# Minibinder variants against adenylate dimethylallyltransferase

The target is adenylate dimethylallyltransferase from the Rhizobium/Agrobacterium group.

Target sequence: MDLHLIFGPTCTGKTTTAIALAQQTGLPVLSLDRVQCCPQLSTGSGRPTVEELKGTTRLYLDDRPLVEGIIAAKQAHHRLIEEVYNHEANGGLILEGGSTSLLNCMARNSYWSADFRWHIIRHKLPDQETFMKAAKARVKQMLHPAAGHSIIQELVYLWNEPRLRPILKEIDGYRYAMLFASQNQITADMLLQLDANMEGKLINGIAQEYFIHARQQEQKFPQVNAAAFDGFEGHPFGMY

Starting binder sequence: MTREERFLRRLERLIEGDPDEEEVVELIAKALRRAGGLNGKLSDEEREEIRKEAREIYTELRRAVRRRRRR

The predicted pose of the binder on its target:
């Protein structure tokens, strides 16, 4: 089967690339993002809307309530194996995401060393100015989505459950929003009613948090196999 | 070679990484349910029989991995 692997740092346009490929091939996209396994975090985790999908199919590794925590990389790796097997008869699947821990689970296991033709697109981290422009646009969209809940509406609803607060504090976007509220001596609810100046500060701060995460991702991605070419039949990563 | 035979060969490579047995057994059980077209609700007896078969497959794969390591 053909496996189209699209990976790279957050906010580098991977999802747009995956949707375009799905339109061209008719293949579904399987998200490799472990946070996107939680539907309660739909907007803030970056799930595309129905409109953004443009009739393409997007699949997730799990349908997981947030109270169970973010799916562990080893568990997500087993879900990936299951989903790839389930689509083998269809001849292909698109794999899209930037979970460094999941990609390294793949790199460490010889499961992927045969039976697949690999098509790899690695999105690179641009310069900071280019990144921040894209990230701020994404954050603005998450604060003011055309449909569904904003990232702040998600946060405020979930924050009412004390067991979820430690989990939310570990997730980009939600973590900084609560830090911002604390630093400005406002409640989570007051994040829904920011004036334009305060909203601009929130946008910039979340975008900076995304940049820090993107730099960490860039340092931690497994290396693509140096022998890889389009349709390569060996292991996609050089580390086995 | 069949899709199932290729999958079993790949699972041997997964098992070489010394994974959690119960997670691999559940992975095999899900594959068996899908191959049998069992997309609806299963009785407790049907679910237990499938999981028992999945554990037998896991045991055979682990034996095959152990034999290779001794060579």

All structures and outcomes here are computed rather than measured, so real binding may differ.

## 1. E4N and L14A

With E4N and L14A in the binder's first helix, predicted affinity is much lower than for the starting design, which remains the reference. Leu14 packs against the target's helical His78 and Ile81, whereas the small alanine touches Tyr111 instead. Asn4 gains a hydrogen bond to target Tyr85, which probably cannot make up for the lost hydrophobic packing.

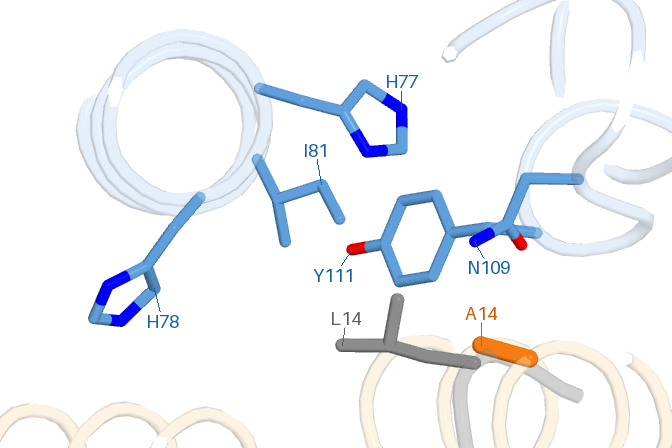
L14A near target His78, Ile81 and Tyr111, with the old side chain gray, the new one orange and target residues blue. Throughout, dashed lines are the polar contacts of just the one model drawn; the text goes by what most predictions agree on, which may be fewer bonds.

## 2. R6K, R13H and L27E

Combining R6K, R13H and L27E gives much lower predicted affinity. No reliable binding geometry emerges. In the reference, Arg6 pairs with target Glu88, Arg13 hydrogen-bonds to the backbone of target Ser110, and Leu27, on the second helix, lies against Ile81 and Glu82. Glutamate there might repel Glu82, but the changes cannot be separated.

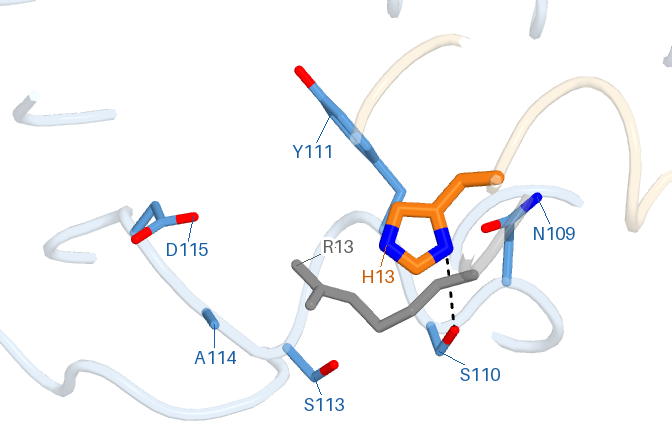
R13H beside target Ser110, Tyr111 and Ser113.

## 3. R6K and R10K

For R6K with R10K, predicted affinity is lower. Lys6 makes no lasting contact. Arg10 forms salt bridges with target Glu88 and Asp115 and a hydrogen bond to Tyr111; of these, Lys10 keeps only the Glu88 bridge, though its packing survives. Arginine's broad guanidinium group seems better suited to engaging several partners at once.

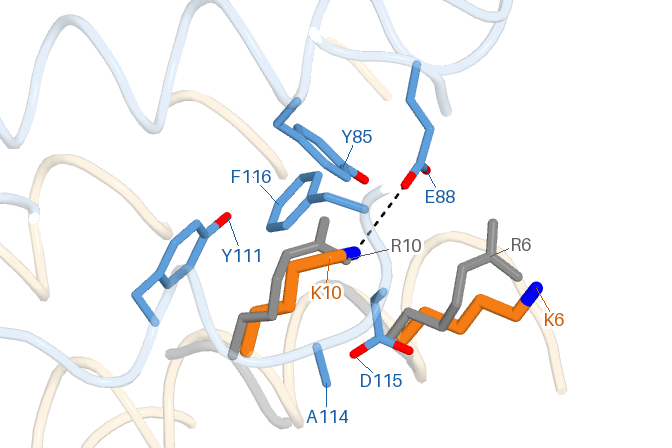
R10K and R6K near target Glu88, Tyr111 and Asp115.

## 4. D18S and R34Y

The variant carrying D18S and R34Y has much lower predicted affinity. In the binder's loop, Ser18 gives up aspartate's marginal contact with target Lys74. Tyr34 rests on target Asn86, as arginine does, and adds a hydrogen bond to its backbone. Binder Leu14 loses touch with His78, but these small shifts do not explain so large a drop.

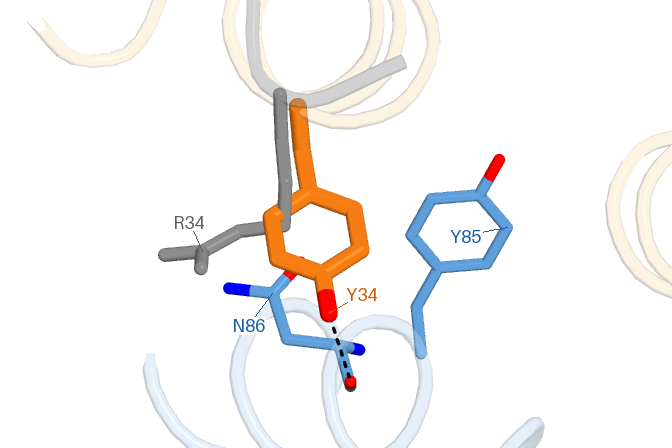
R34Y beside target Tyr85 and Asn86.

## 5. R13Y and L14T

Predicted affinity is much lower with R13Y and L14T. The binder has no dependable placement. Tyrosine may be unable to copy Arg13's bond to the target's Ser110 backbone, and threonine offers His78 and Ile81 less nonpolar surface than leucine.

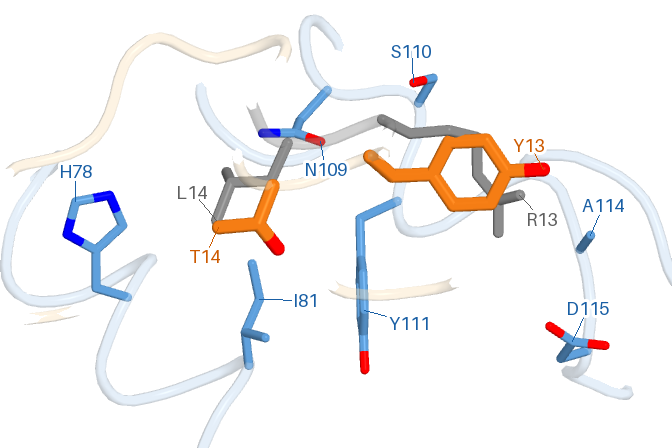
R13Y and L14T near target His78, Ile81 and Ser110.

## 6. L14P, P19T and E23K

Together, L14P, P19T and E23K leave predicted affinity much lower. The new contacts are uncertain. Proline probably distorts the first helix where Leu14 meets target Ile81. The variant also replaces Pro19, which only grazes the target, and reverses the charge of Glu23, a hydrogen-bond partner of target His78.

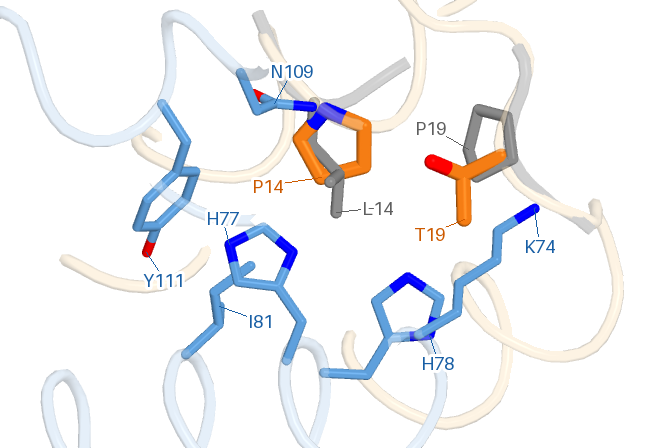
L14P and P19T, laid onto the reference pose, near target Lys74, His78 and Ile81.

## 7. R9N and R10L

R9N and R10L result in much lower predicted affinity. No convincing complex forms. Arg9 has no stable target contact, so position 10 is the likelier cause: leucine cannot supply arginine's salt bridges to target Glu88 and Asp115 or its hydrogen bond to Tyr111.

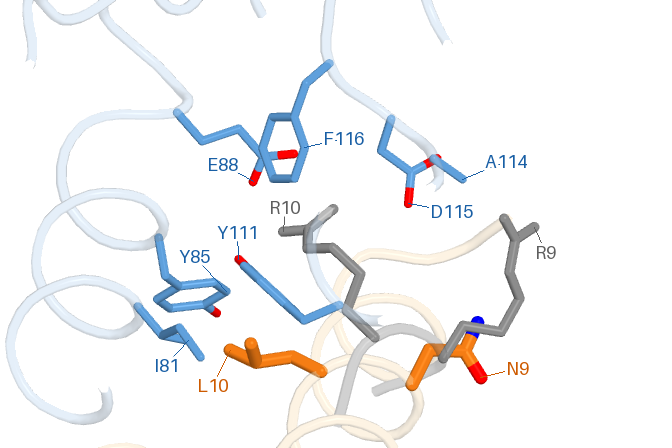
R10L and R9N near target Glu88, Tyr111 and Asp115.

## 8. R13I, E23R and L27V

With R13I, E23R and L27V, predicted affinity is much lower. The binder's position is unresolved. Isoleucine's side chain cannot hydrogen-bond to target Ser110, arginine replaces the acid beside His78, and valine has less reach toward Ile81. Any of these could contribute.

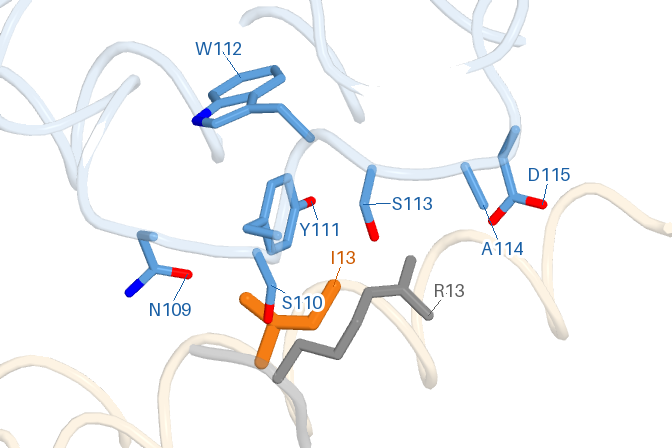
R13I, laid onto the reference pose, beside target Ser110 and Tyr111.

## 9. G17S and L27D

Pairing G17S with L27D yields lower predicted affinity. Ser17, at the end of the first helix, only brushes the target's loop around Asn109. Asp27 hydrogen-bonds to target His78 but abandons leucine's packing on Ile81 and Glu82, and binder Leu14 leaves His78. The new polar bond appears a poor trade for hydrophobic cover.

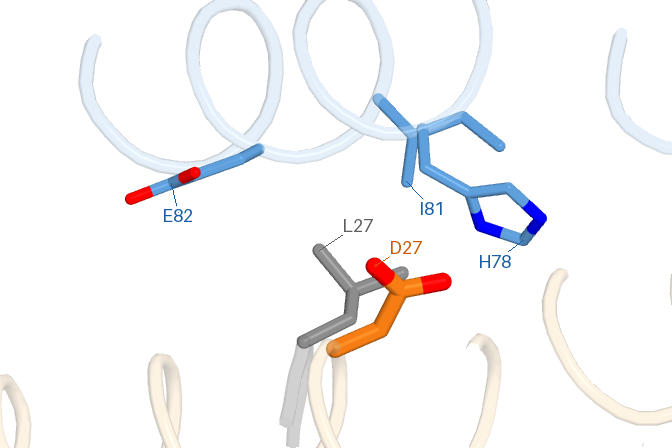
L27D near target His78, Ile81 and Glu82.

## 10. R6K and F7Y

With R6K and F7Y, predicted affinity is higher, and this variant becomes the reference. Phe7 packs only on target Tyr85, while Tyr7 also reaches Ile81 and Tyr111, spanning the target's helix and loop. Lys6 stays against Asp115 but loses the Glu88 salt bridge, so the wider aromatic packing is the more plausible benefit.

Binder Arg13 adds hydrogen bonds to Ser113 and the Tyr111 backbone, and Leu14 leaves His78. Both shifts also occur in variants 4 and 9, so they alone do not explain the gain.

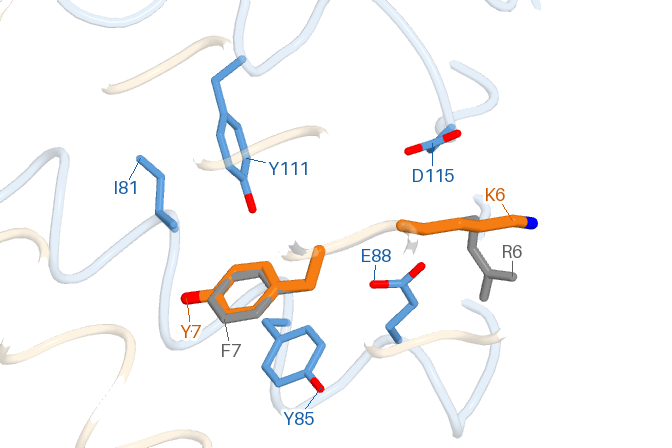
F7Y and R6K near target Ile81, Tyr85, Tyr111 and Asp115.

## 11. E4P, L14P and K30Y

Predicted affinity is much lower than the reference's when E4P, L14P and K30Y are added. No trustworthy arrangement is found. Two prolines probably disrupt the first helix, including Leu14's contact with target Ile81, and tyrosine cannot replace Lys30's salt bridge to target Glu82.

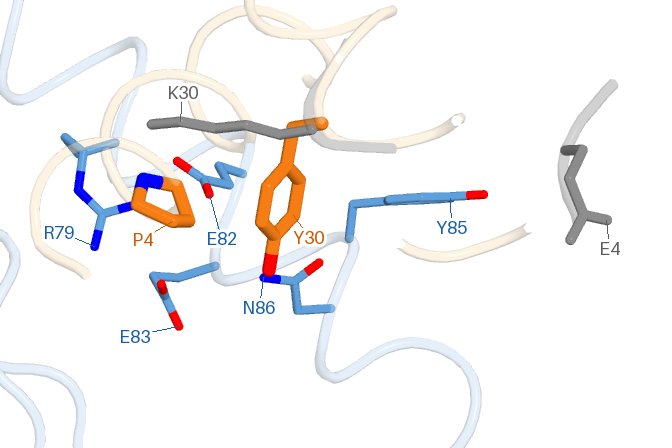
K30Y and E4P, laid onto the reference pose, near target Glu82 and Tyr85.

## 12. L27I and R34M

L27I and R34M, both on the second helix, give much lower predicted affinity. Ile27 keeps leucine's contacts with target His78 and Glu82 but misses Ile81, which binder Tyr7 also loses. Binder Arg3 leaves Glu88, while Met34 preserves the packing on Asn86. Isoleucine's branching near the backbone may fit poorly around Ile81.

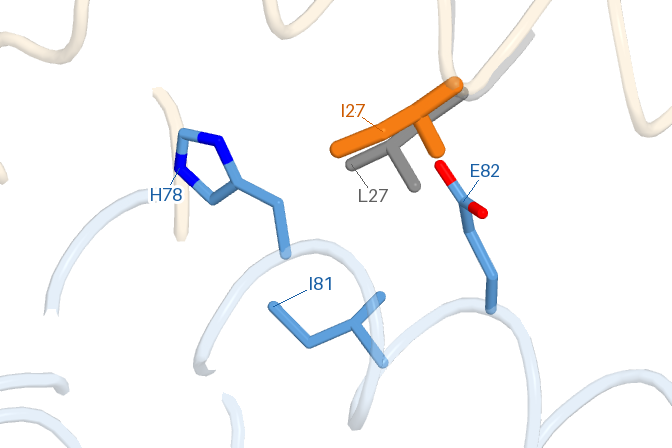
L27I near target His78, Ile81 and Glu82.

## 13. R3A, R13H and L14M

For R3A, R13H and L14M, predicted affinity is much lower. Ala3 loses arginine's packing on target Tyr85, His13 touches Ala114 without arginine's hydrogen bonds, and Met14 meets Asn109 instead of Ile81. Binder Arg10 also loses its Tyr111 hydrogen bond and Asp115 salt bridge. A restored bridge from Lys6 to target Glu88 apparently cannot offset all this.

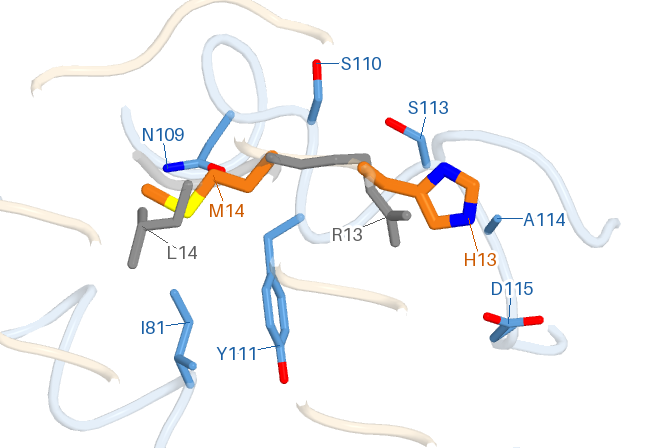
R13H and L14M near target Ile81, Asn109 and Ala114.

## 14. R3V, L11I and R13F

A variant with R3V, L11I and R13F shows much lower predicted affinity. Val3 only skims target Tyr85, where arginine packs on both it and Glu88. Ile11, like leucine, hardly reaches Tyr111. Phe13 rests on target Ser110 but cannot hydrogen-bond to the loop, which suggests that packing alone is insufficient there.

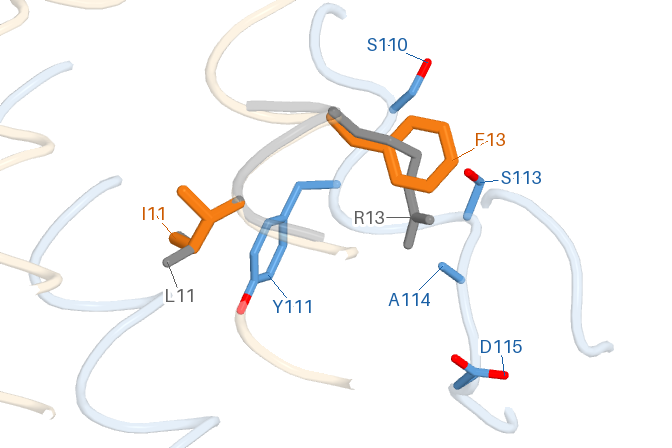
R13F and L11I near target Ser110, Tyr111 and Ser113.

## 15. P19D, R34M and E46L

P19D, R34M and E46L together give higher predicted affinity, and all three pass into the new reference. Met34 packs on target Tyr85 as well as Asn86, its flexible nonpolar chain suiting the aromatic ring. Neither Asp19 nor Leu46, on the third helix, holds a target contact. However, binder Asp18 now forms a salt bridge with Lys74, and Leu14's backbone hydrogen-bonds to Asn109, perhaps because the loop settles differently without proline.

No single change can be credited, though R34M's presence here points toward L27I as the liability in variant 12.

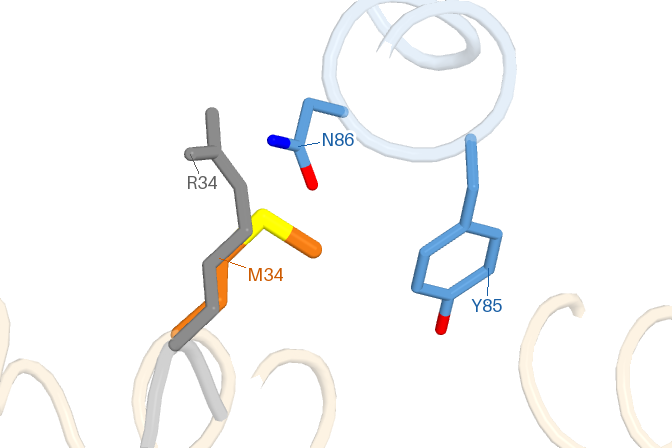
R34M beside target Tyr85 and Asn86.

## 16. Y7H and R13H

Predicted affinity is much lower with Y7H and R13H. His7 hydrogen-bonds to target Tyr111 but loses tyrosine's contact with Ile81. His13 lies against Ser110 and Tyr111 without arginine's hydrogen bonds, and binder Lys6 and Arg10 stop packing on Asp115. Both histidines may be too short for these sites.

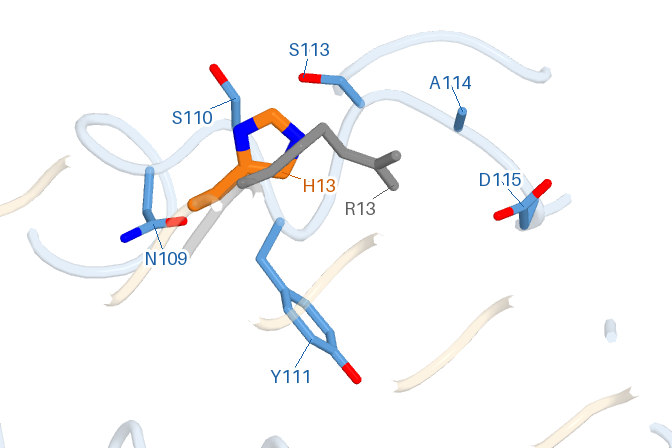
R13H beside target Ser110, Tyr111 and Ser113.

## 17. R13H and L14V

R13H combined with L14V has lower predicted affinity. His13 bonds to target Asn109 through its backbone but loses arginine's bonds to Ser110, Tyr111 and Ser113. Val14 touches Tyr111, giving up leucine's Ile81 packing and Asn109 bond. A hydrogen bond from binder Glu23 to His78 seems insufficient compensation.

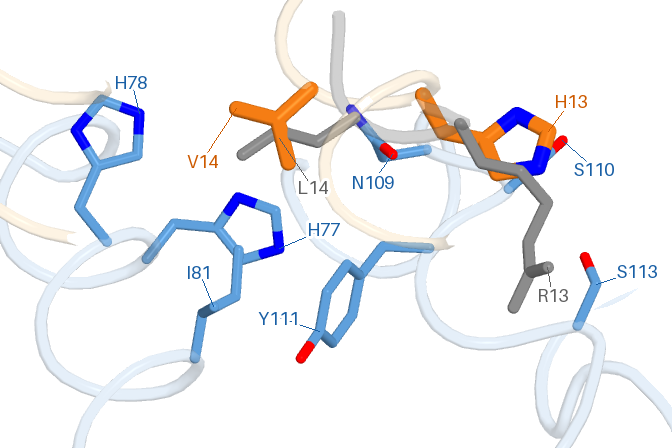
R13H and L14V near target Ile81, Asn109, Ser110 and Tyr111.

## 18. E4A and L14V

With E4A and L14V, predicted affinity is much lower. The binder's placement is uncertain. Glu4 only grazes target Tyr85, making valine's shorter reach toward Ile81 the more obvious suspect. Still, variant 17 shares L14V and drops less, a difference the contacts do not explain.

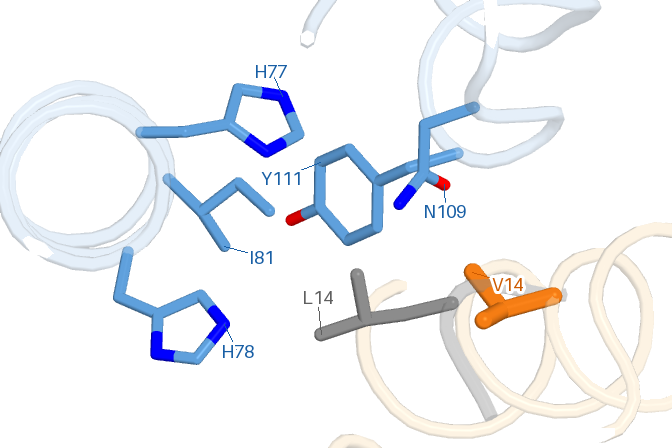
L14V near target His78, Ile81 and Asn109.

## The best design

Variant 15 is the best overall, carrying R6K, F7Y, P19D, R34M and E46L. Its predicted affinity is much higher than the starting design's, and its interface is modelled with confidence.

Final sequence: MTREEKYLRRLERLIEGDDDEEEVVELIAKALRMAGGLNGKLSDELREEIRKEAREIYTELRRAVRRRRRR

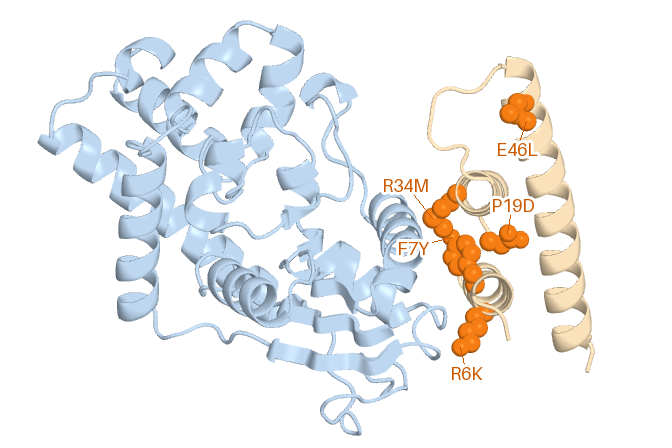
The final complex, with the target pale blue, the binder pale orange and side chains that differ from the start as orange spheres.

## What the target wants

The predictions favor hydrophobic cover over the target's helix, especially Ile81. Binder Tyr7 spans Ile81, Tyr85 and Tyr111, while Leu14 and Leu27 also pack on Ile81. Target Tyr85 takes further packing from binder Arg3, Ala31 and Met34.

Around this patch, they favor long or charged polar side chains. Binder Arg10 links Glu88, Asp115 and Tyr111, and Arg13 hydrogen-bonds to the loop at Ser110, Tyr111 and Ser113. Binder Lys30 pairs with Glu82, and Asp18 and Asp20 pair with Lys74. Position 6 can do without its salt bridge.

Avoid prolines within the first helix, substitutes for the arginines at 10 and 13, and replacements for the leucines at 14 and 27, even similar ones. Every such variant has lower predicted affinity, although each carries several changes, so the role of any one position remains an inference.